A binder for this site faces a mixed chemical problem. Exposed valine and isoleucine side chains lie close to histidines, small polar residues and the positive charges of lysine and arginine, so a partner has to cover greasy surface without stranding polar groups away from water. The target is a Phage-Barnase-EndoU-ColicinE5/D-RelE like nuclease 3 domain-containing protein from Atopobium, possibly just one domain of it, and the binder is a helical miniprotein of 68 residues. Every structure and binding verdict here comes from computation, not from experiment.

Target sequence: MSYSIDASGYLDLSKCYKGLGCDLFLASSLSKEFYFSELQNLIAWDGTHIINLQYESTWWHLVSRHEMGREKMNPLTHLDLERVKRLPLLKQVLLGNVAADVYKQTNKKGKIDVVQLVIDPKNENYLVLLGLVGNEYIIRSAYPSDSNYVNKVKKRSVFTSKIRP

Starting binder: NRIKRITKRLLKKATKLYVSGKMTASELVDYAYAVLKYYGIDYDEGLDLFFDVYNAVQSGKDDELDDD

Structure prediction before any mutation:
């Protein structure tokens, strides 16, 4: 079964819901097909290449929730459907097609750049976290968040630019 | 843990090759992913470890990594 995009711009998971809940195997498979078809070889909004998109472990990390410690033997129990359905949004954010504010977060040592992309389009607080290796990005995570956490991120970060699609 | 110590040493060597211009950023990340996969290191722990080593080498504090 191939993936499709719903009217809200999310990955359509409606066919995963038959009977007693969500078919996590099917949801996982649709997300994997979308990721490896659509989220490859991306050049970010600022012209920077994202160099870790090709790895299966990157896909899995982007669609799962880390609870504590090591990933369990049954990876499907860690699948996060809110992250899965937003993979099309993630693509649009990375490409600069969604209005967003960009912040830079520097660690205590002052030499490590963590590029944080905070998206707040009309109360949907969506965070995309990028790391900097040389002049290239690696994507670290992407998830919806609440306004309290977004405000904490803004307080610890320096605003650098605004994306206007 | 012995695996974590070996991983730090491998990532440190690769990051030094990157800093000296003998390796591209893409090659460094490819190597890091391969090392983390080979030793079965949890993804979150592995990326944190990679950036700890990367940042230590970039700041000239990589000697502190060997104390673990």
């Amino acid at each position: 079964m191939s993936y499709s995009i719903d009217a809200s711009g999310y990955l359509d998971l409606s066919k995963c819901y038959k009977g007693l809940g969500c078919d996590l195997f099917l949801a996982s498979s649709l997300s994997k097909e979308f990721y490896f078809s659509e989220l490859q070889n991306l050049i970010a909004w600022d012209g920077t290449h994202i160099i870790n998109l090709q790895y299966e472990s990157t896909w899995w990390h982007l669609v799962s929730r880390h609870e504590m410690g090591r990933e369990k033997m049954n990876p499907l129990t860690h699948l996060d459907l809110e992250r899965v359905k937003r993979l099309p949004l993630l693509k649009q954010v990375l490409l600069g097609n969604v209005a967003a504010d960009v912040y830079k977060q520097t660690n205590k040592k002052g030499k490590i750049d963590v590029v944080q992309l905070v998206i707040d389009p009309k109360n949907e607080n969506y965070l995309v976290l990028l790391g900097l290796v040389g002049n290239e990005y690696i994507i670290r995570s992407a998830y919806p968040s609440d306004s309290n956490y977004v405000n904490k991120v803004k307080k610890r970060s320096v605003f650098t630019s605004k994306i206007r699609p | 843990n012995r695996i974590k110590r070996i991983t730090k040493r491998l990532l440190k060597k690769a990051t030094k090759l990157y800093v000296s211009g003998k390796m591209t950023a893409s090659e460094l990340v490819d190597y890091a992913y391969a090392v983390l996969k080979y030793y079965g290191i949890d993804y979150d722990e592995g990326l944190d470890l990679f950036f700890d080593v990367y940042n230590a080498v970039q700041s000239g504090k990589d000697d502190e990594l060997d104390d673990d």

Each round makes one substitution in the current lead, the best design so far, beginning with the starting binder.

How does Asn55Val stack up against the current lead in predicted binding? Far behind it. Asn55, in the binder's third helix, has no steady contact with the target, yet with valine the complex cannot be modelled reliably. The contacts do not explain this, although β-branched side chains do tend to sit less comfortably in helices.

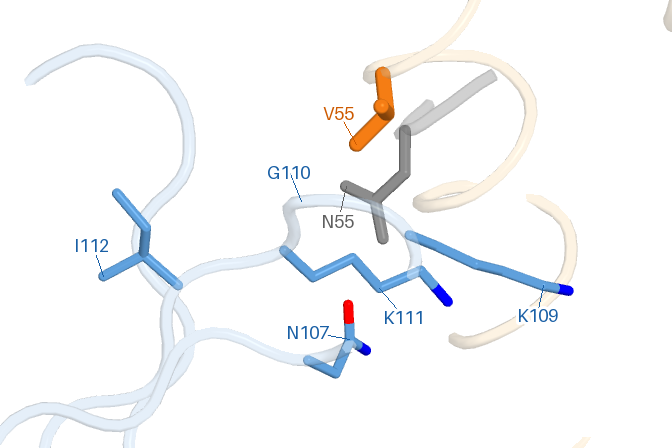
Asn55Val near target Lys109, Gly110 and Lys111, with the old side chain gray, the new one orange and target residues blue. Dashes in these pictures mark polar contacts in a single prediction; some don't hold up in repeat predictions, and the text doesn't count them.

Is Ala25Glu predicted to bind more tightly or more loosely than the lead? Much more loosely. The small methyl group of Ala25, in the binder's second helix, rests against target Val133. Glutamate leaves the binding mode uncertain, probably because it brings both bulk and charge to a close nonpolar contact.

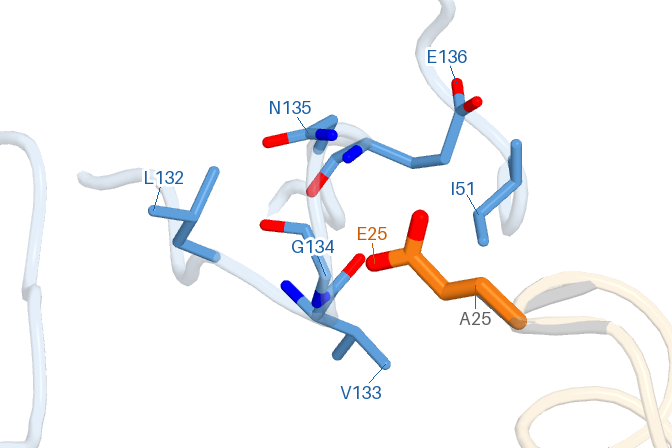
Ala25Glu laid onto the earlier design's pose, near target Val133, Gly134 and Glu136.

Is predicted binding diminished by Tyr33Arg? Yes, severely. Tyr33, also in the second helix, lies against target Asn52 and Tyr55 and hydrogen-bonds to Asn52 and Thr58. With arginine, no dependable arrangement emerges. It can donate hydrogen bonds, but a flexible, charged chain seems a poor replacement for the ring.

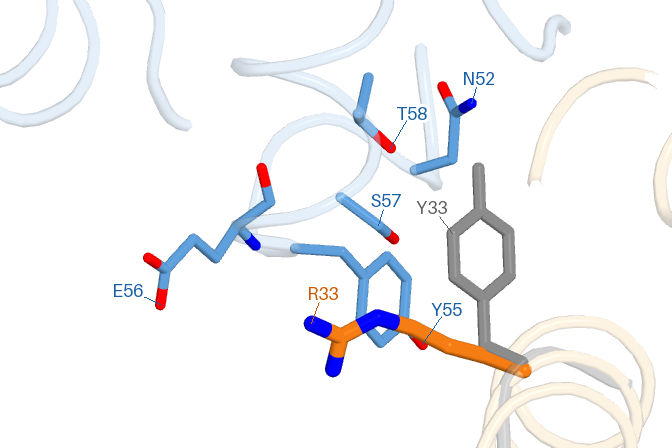
Tyr33Arg laid onto the earlier design's pose, near target Asn52, Tyr55 and Thr58.

Should we expect Val29Tyr to bind better or worse? Far worse. From the binder's second helix, Val29 nestles among target Ile51, Val133 and Ile138. Tyrosine instead meets Asn52, Tyr55 and Thr58, the partners of binder Tyr33 in the lead, and the binder docks differently. The ring is probably too large for the valine's space, and its new hydrogen bonds do not make up for the move.

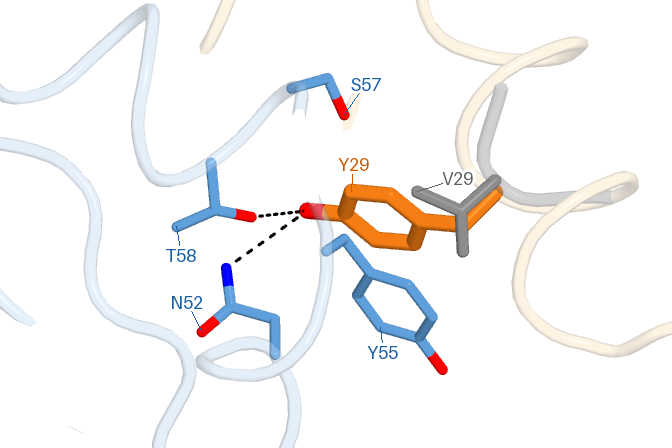
Val29Tyr with the old binder laid onto the new pose, near target Asn52, Tyr55 and Thr58.

Would Phe50Lys be a step backward in predicted binding? Yes, a large one. Phe50, in the binder's third helix, covers part of target Val133, and the lysine variant finds no convincing placement. A charged tip is likely unwelcome where a hydrocarbon ring meets a hydrocarbon side chain.

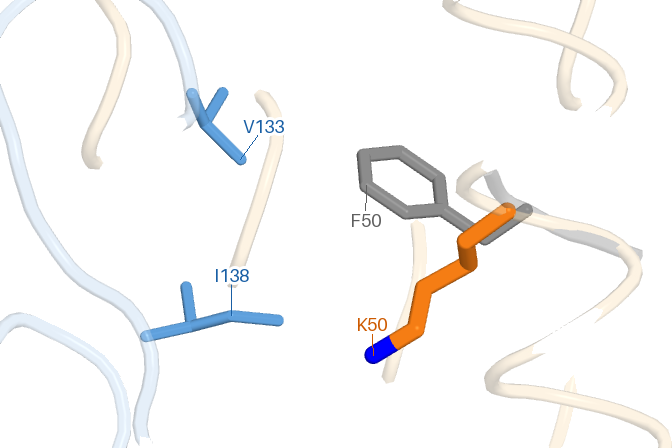
Phe50Lys laid onto the earlier design's pose, near target Val133 and Ile138.

Where does Tyr33Lys stand against the lead in modelled binding? Well behind it. The ring that lies against target Asn52 and Tyr55 is gone, as is its hydroxyl, and the complex is again uncertain. Lysine and arginine faring alike suggests that long, positive side chains do not suit this position.

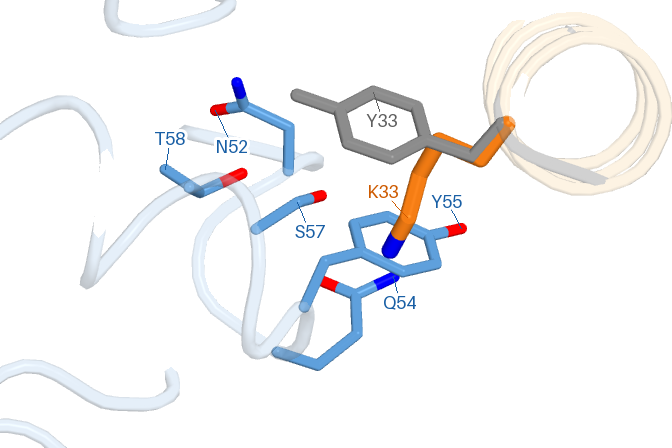
Tyr33Lys laid onto the earlier design's pose, near target Asn52, Tyr55 and Thr58.

Does Tyr33Leu tighten or loosen predicted binding? It loosens it, though less drastically. Leucine still touches target Tyr55 but gives up the tyrosine's contacts with Asn52 and Thr58. Elsewhere, binder Asp30 settles against Tyr55, while binder Asp44 loses its hydrogen bond to His66. A nonpolar branch appears to do only part of the ring's job.

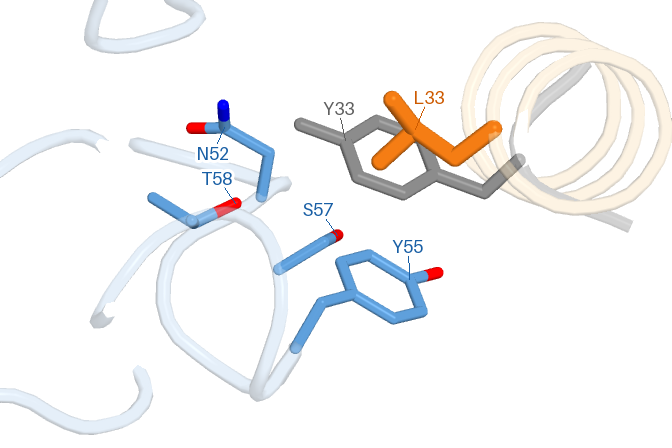
Tyr33Leu with target Asn52, Tyr55, Ser57 and Thr58.

Does Tyr33Phe diminish predicted binding? No, it enhances it, and this variant becomes the current lead. Phenylalanine keeps the ring against target Asn52 and Tyr55 while giving up the hydroxyl's hydrogen bonds. Binder Tyr43 now hydrogen-bonds to Asn52 and leans on Arg140, and binder Asp44 forms a salt bridge with Arg70. The ring seems to be what matters, and removing the hydroxyl may free Asn52 for another partner.

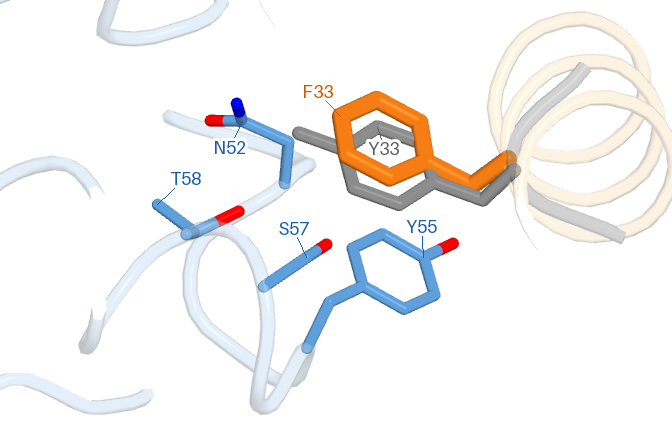
Tyr33Phe with target Asn52, Tyr55, Ser57 and Thr58.

Is Tyr43Asn expected to bind better or worse than this new lead? Much worse. Tyr43, early in the binder's third helix, contacts target Ser57, Thr58, His61 and Arg140 and hydrogen-bonds to Asn52 and the Ile139 backbone. Asparagine only grazes Glu71, and is presumably too short to fill that space. Binder Asp42 and Asp44 pick up contacts with Ser57 and His61, but Asp44 loses its salt bridge to Arg70 and binder Leu47 leaves Ile138.

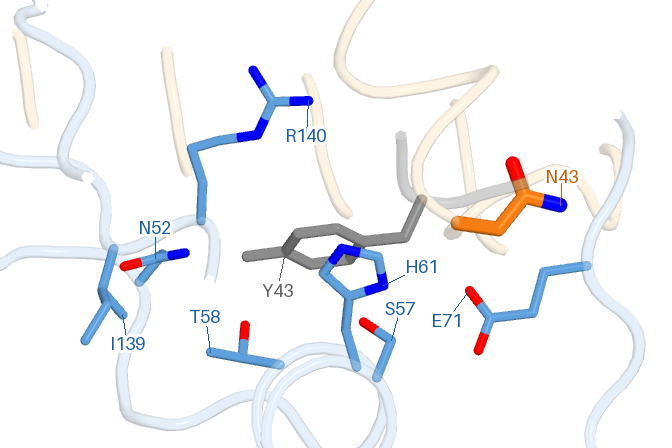
Tyr43Asn with target Asn52, Thr58, His61, Glu71, Ile139 and Arg140.

Would Leu47Gln set predicted binding back? Yes, a long way. One turn further along that helix, Leu47 presses against target Ile138 and Arg140, whereas glutamine hardly reaches either. The binder shifts, Tyr43 loses its hold on target Asn52 and Arg140, and the Asp44 salt bridge to Arg70 breaks. Leucine's nonpolar bulk may help seat the whole helix.

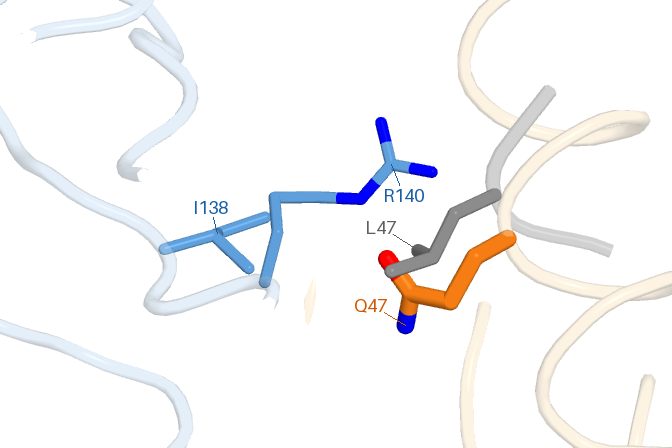
Leu47Gln with target Ile138 and Arg140.

How does Phe51His compare with the lead in computed binding? It falls behind. Phe51, in the third helix, spreads over target Gly131, Val133, Ile138 and Arg140. Histidine keeps Ile138 and hydrogen-bonds to Arg140, but covers less. Binder Asp44 trades His66 and Arg70 for Arg140, and binder Tyr43 gains a hydrogen bond to Thr58. These polar gains apparently cannot repay the lost nonpolar contact.

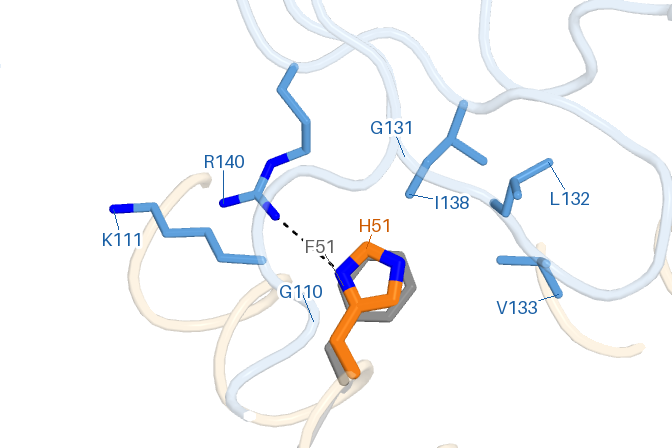
Phe51His with target Gly131, Val133, Ile138 and Arg140.

Is Leu28Phe modelled as holding the target more tightly or more loosely? Far more loosely. Leu28, in the binder's second helix, only brushes target Val133. Phenylalanine makes fuller contact, and binder Phe51 reaches Leu132, but binder Ala25 and Val29 both lose Val133, and Asp44 loses its salt bridge to Arg70. The larger ring seems to crowd out neighbours that already fit.

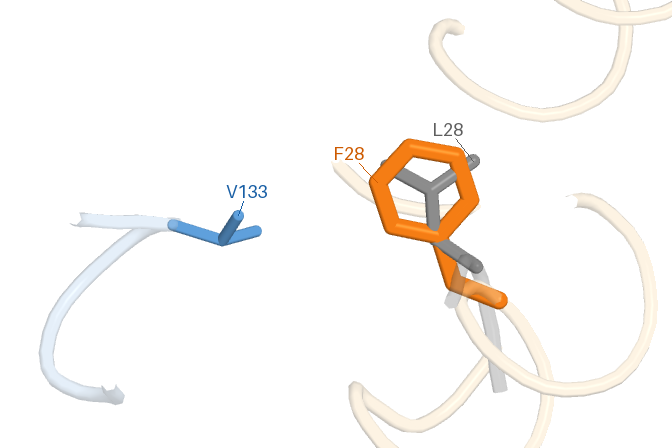
Leu28Phe with target Val133.

Is expected binding diminished by Phe33Asn? Yes, greatly. Without the binder's ring against target Asn52 and Tyr55, the complex has no reliable placement. Asparagine is neutral, so charge alone cannot account for the pattern at this position. A broad nonpolar face appears to be the requirement.

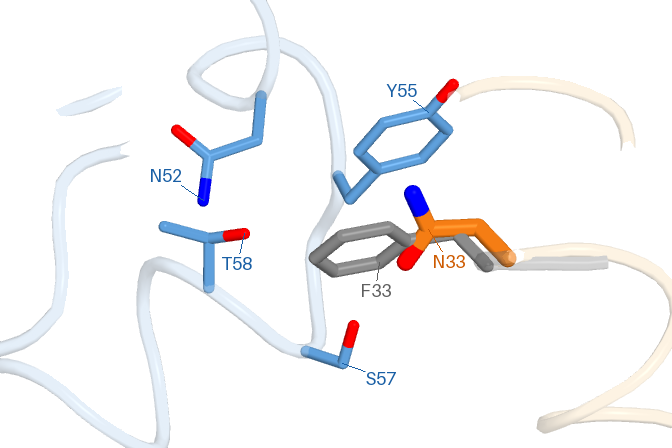
Phe33Asn with target Asn52, Tyr55, Ser57 and Thr58.

Do the predictions have Phe51Gly binding better or worse? Far worse. Glycine removes the binder side chain that spans target Gly131, Val133, Ile138 and Arg140, and no trustworthy complex results. It probably leaves a gap in the interface, and its flexible backbone may also loosen the third helix.

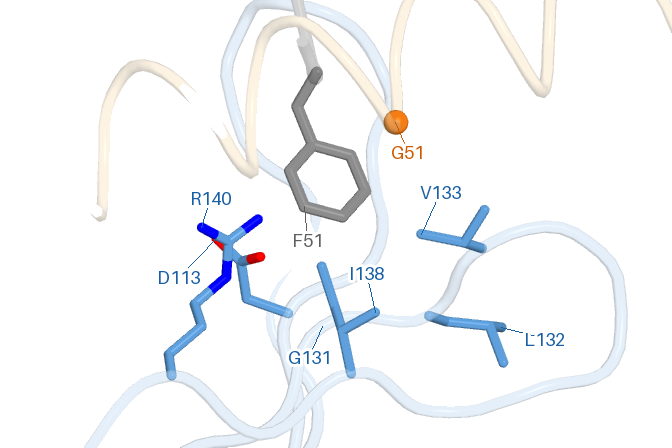
Phe51Gly with target Gly131, Val133, Ile138 and Arg140.

Would Ser26Arg be a step backward in predicted binding? No, a step forward, and it joins Tyr33Phe in the current lead. Ser26, in the binder's second helix, scarcely touches target Ile51. Arginine lays its long stem against Ile51 and hydrogen-bonds to His49, so extra reach is a plausible source of the gain. Meanwhile binder Asp42 contacts Arg70 and hydrogen-bonds to the Glu71 backbone, while binder Asp44 gives up its salt bridge to Arg70.

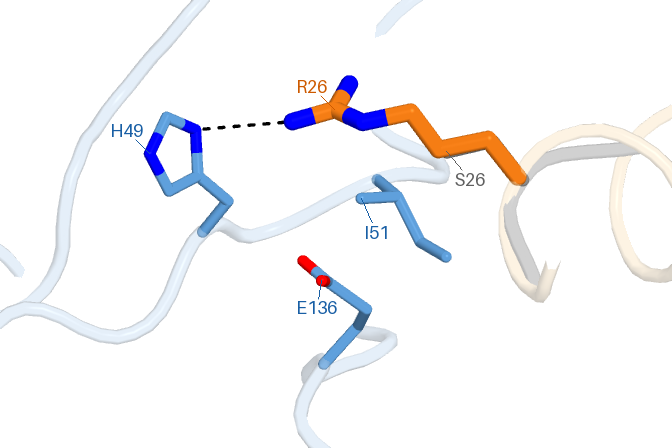
Ser26Arg with target His49, Ile51 and Glu136.

How does Asp42Ser measure up to this lead in predicted binding? Roughly level, so the lead stays. Asp42, in the loop before the binder's third helix, touches target Arg70 and hydrogen-bonds to the Glu71 backbone, but also sits near Glu71's negative charge. Serine hydrogen-bonds to the Gly69 backbone instead. Relief from repulsion may offset the contacts it loses.

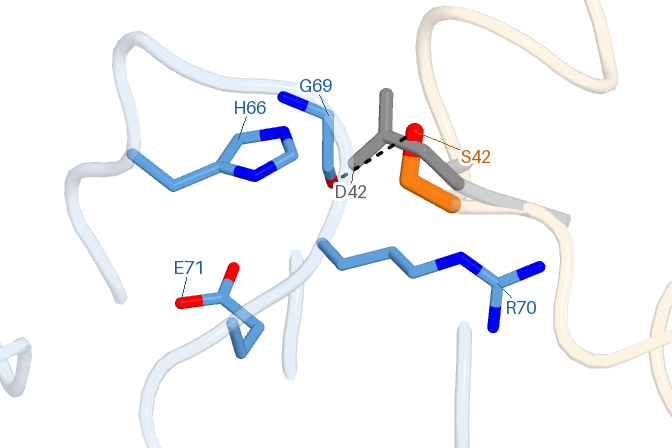
Asp42Ser with target Gly69, Arg70 and Glu71.

Is Ile41Leu expected to bind more tightly or more loosely? Neither; it does about as well and is not kept. At this position in the same binder loop, neither side chain engages the target steadily. Neighbouring Asp42 loses its contact with target Arg70 and its hydrogen bond to Glu71, which suggests that those interactions contribute little.

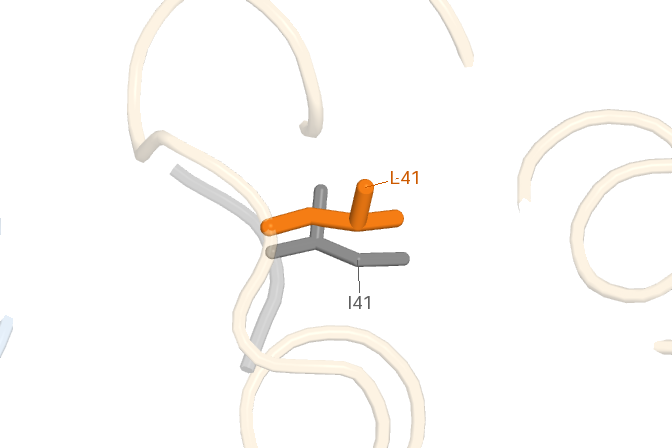
Ile41Leu, with no target residue close enough to be drawn.

Is modelled binding diminished by Arg26Gln? No, it is about the same, and the lead keeps arginine. Glutamine still lies against target Ile51 and exchanges the hydrogen bond to His49 for one to the Ile51 backbone. Binder Asp30 also gains a backbone hydrogen bond with Tyr55. Length and a polar tip seem to matter more here than positive charge.

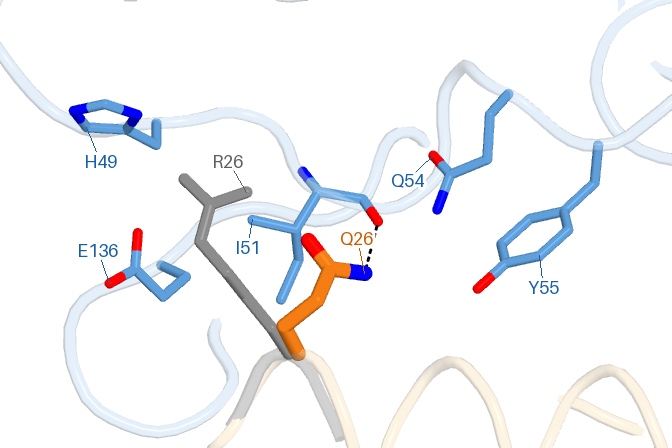
Arg26Gln with target His49, Ile51 and Tyr55.

Should Phe50Tyr bind better or worse, by prediction? Much worse. Binder Phe50 rests on target Val133, and adding just a hydroxyl leaves the docking uncertain. Since lysine also fares badly, this position may have no room or partner for a polar group, though neither variant gives a structure reliable enough to show it.

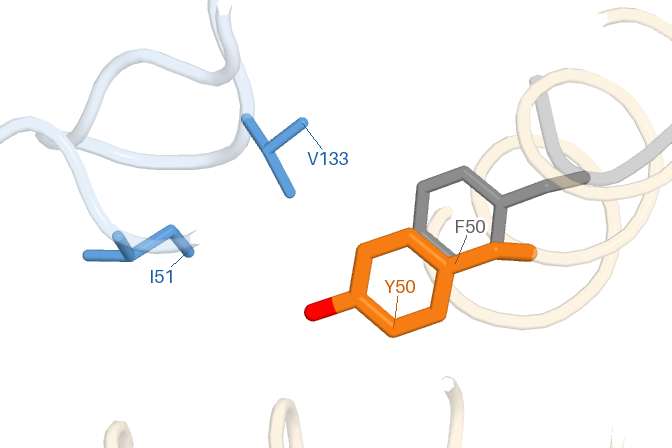
Phe50Tyr laid onto the earlier design's pose, near target Ile51 and Val133.

The best design overall is Ser26Arg/Tyr33Phe. It is predicted to bind far better than the starting binder, and its interface is modelled with confidence.

Final binder: NRIKRITKRLLKKATKLYVSGKMTARELVDYAFAVLKYYGIDYDEGLDLFFDVYNAVQSGKDDELDDD

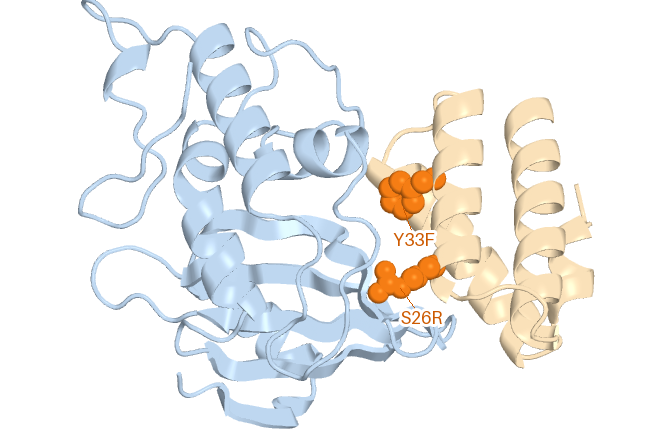
The whole final complex, with the target pale blue, the binder pale orange and the side chains that differ from the start as orange spheres.

The predictions favor, above all, closely fitted nonpolar cover for target Ile51, Val133 and Ile138. The binder supplies it with small side chains at Ala25 and Val29, leucine at 47 and phenylalanines at 50 and 51. Beside this patch, the favored choices are phenylalanine at binder position 33, against target Asn52 and Tyr55, and tyrosine at 43, whose ring meets Thr58, His61 and Arg140 while it hydrogen-bonds to Asn52. Position 26 does best with a long, polar-tipped side chain that reaches target Ile51, either arginine or glutamine.

Around the rim of the final model, binder Glu45 pairs with target Arg70, Asp48 with Lys111 and Arg140, and Asp52 with Lys109, while binder Tyr54 touches Val133 and hydrogen-bonds to the Gly134 backbone. No round tests these positions directly. Binder loop positions 41 and 42 tolerate the modest changes tried.

The predictions argue against charged or polar replacements on the nonpolar patch, extra bulk at binder positions 28 and 29, smaller side chains in place of the rings at 33, 43 and 51, and valine at 55. On this target, a new hydrogen bond is not expected to make up for losing a well-fitted nonpolar contact.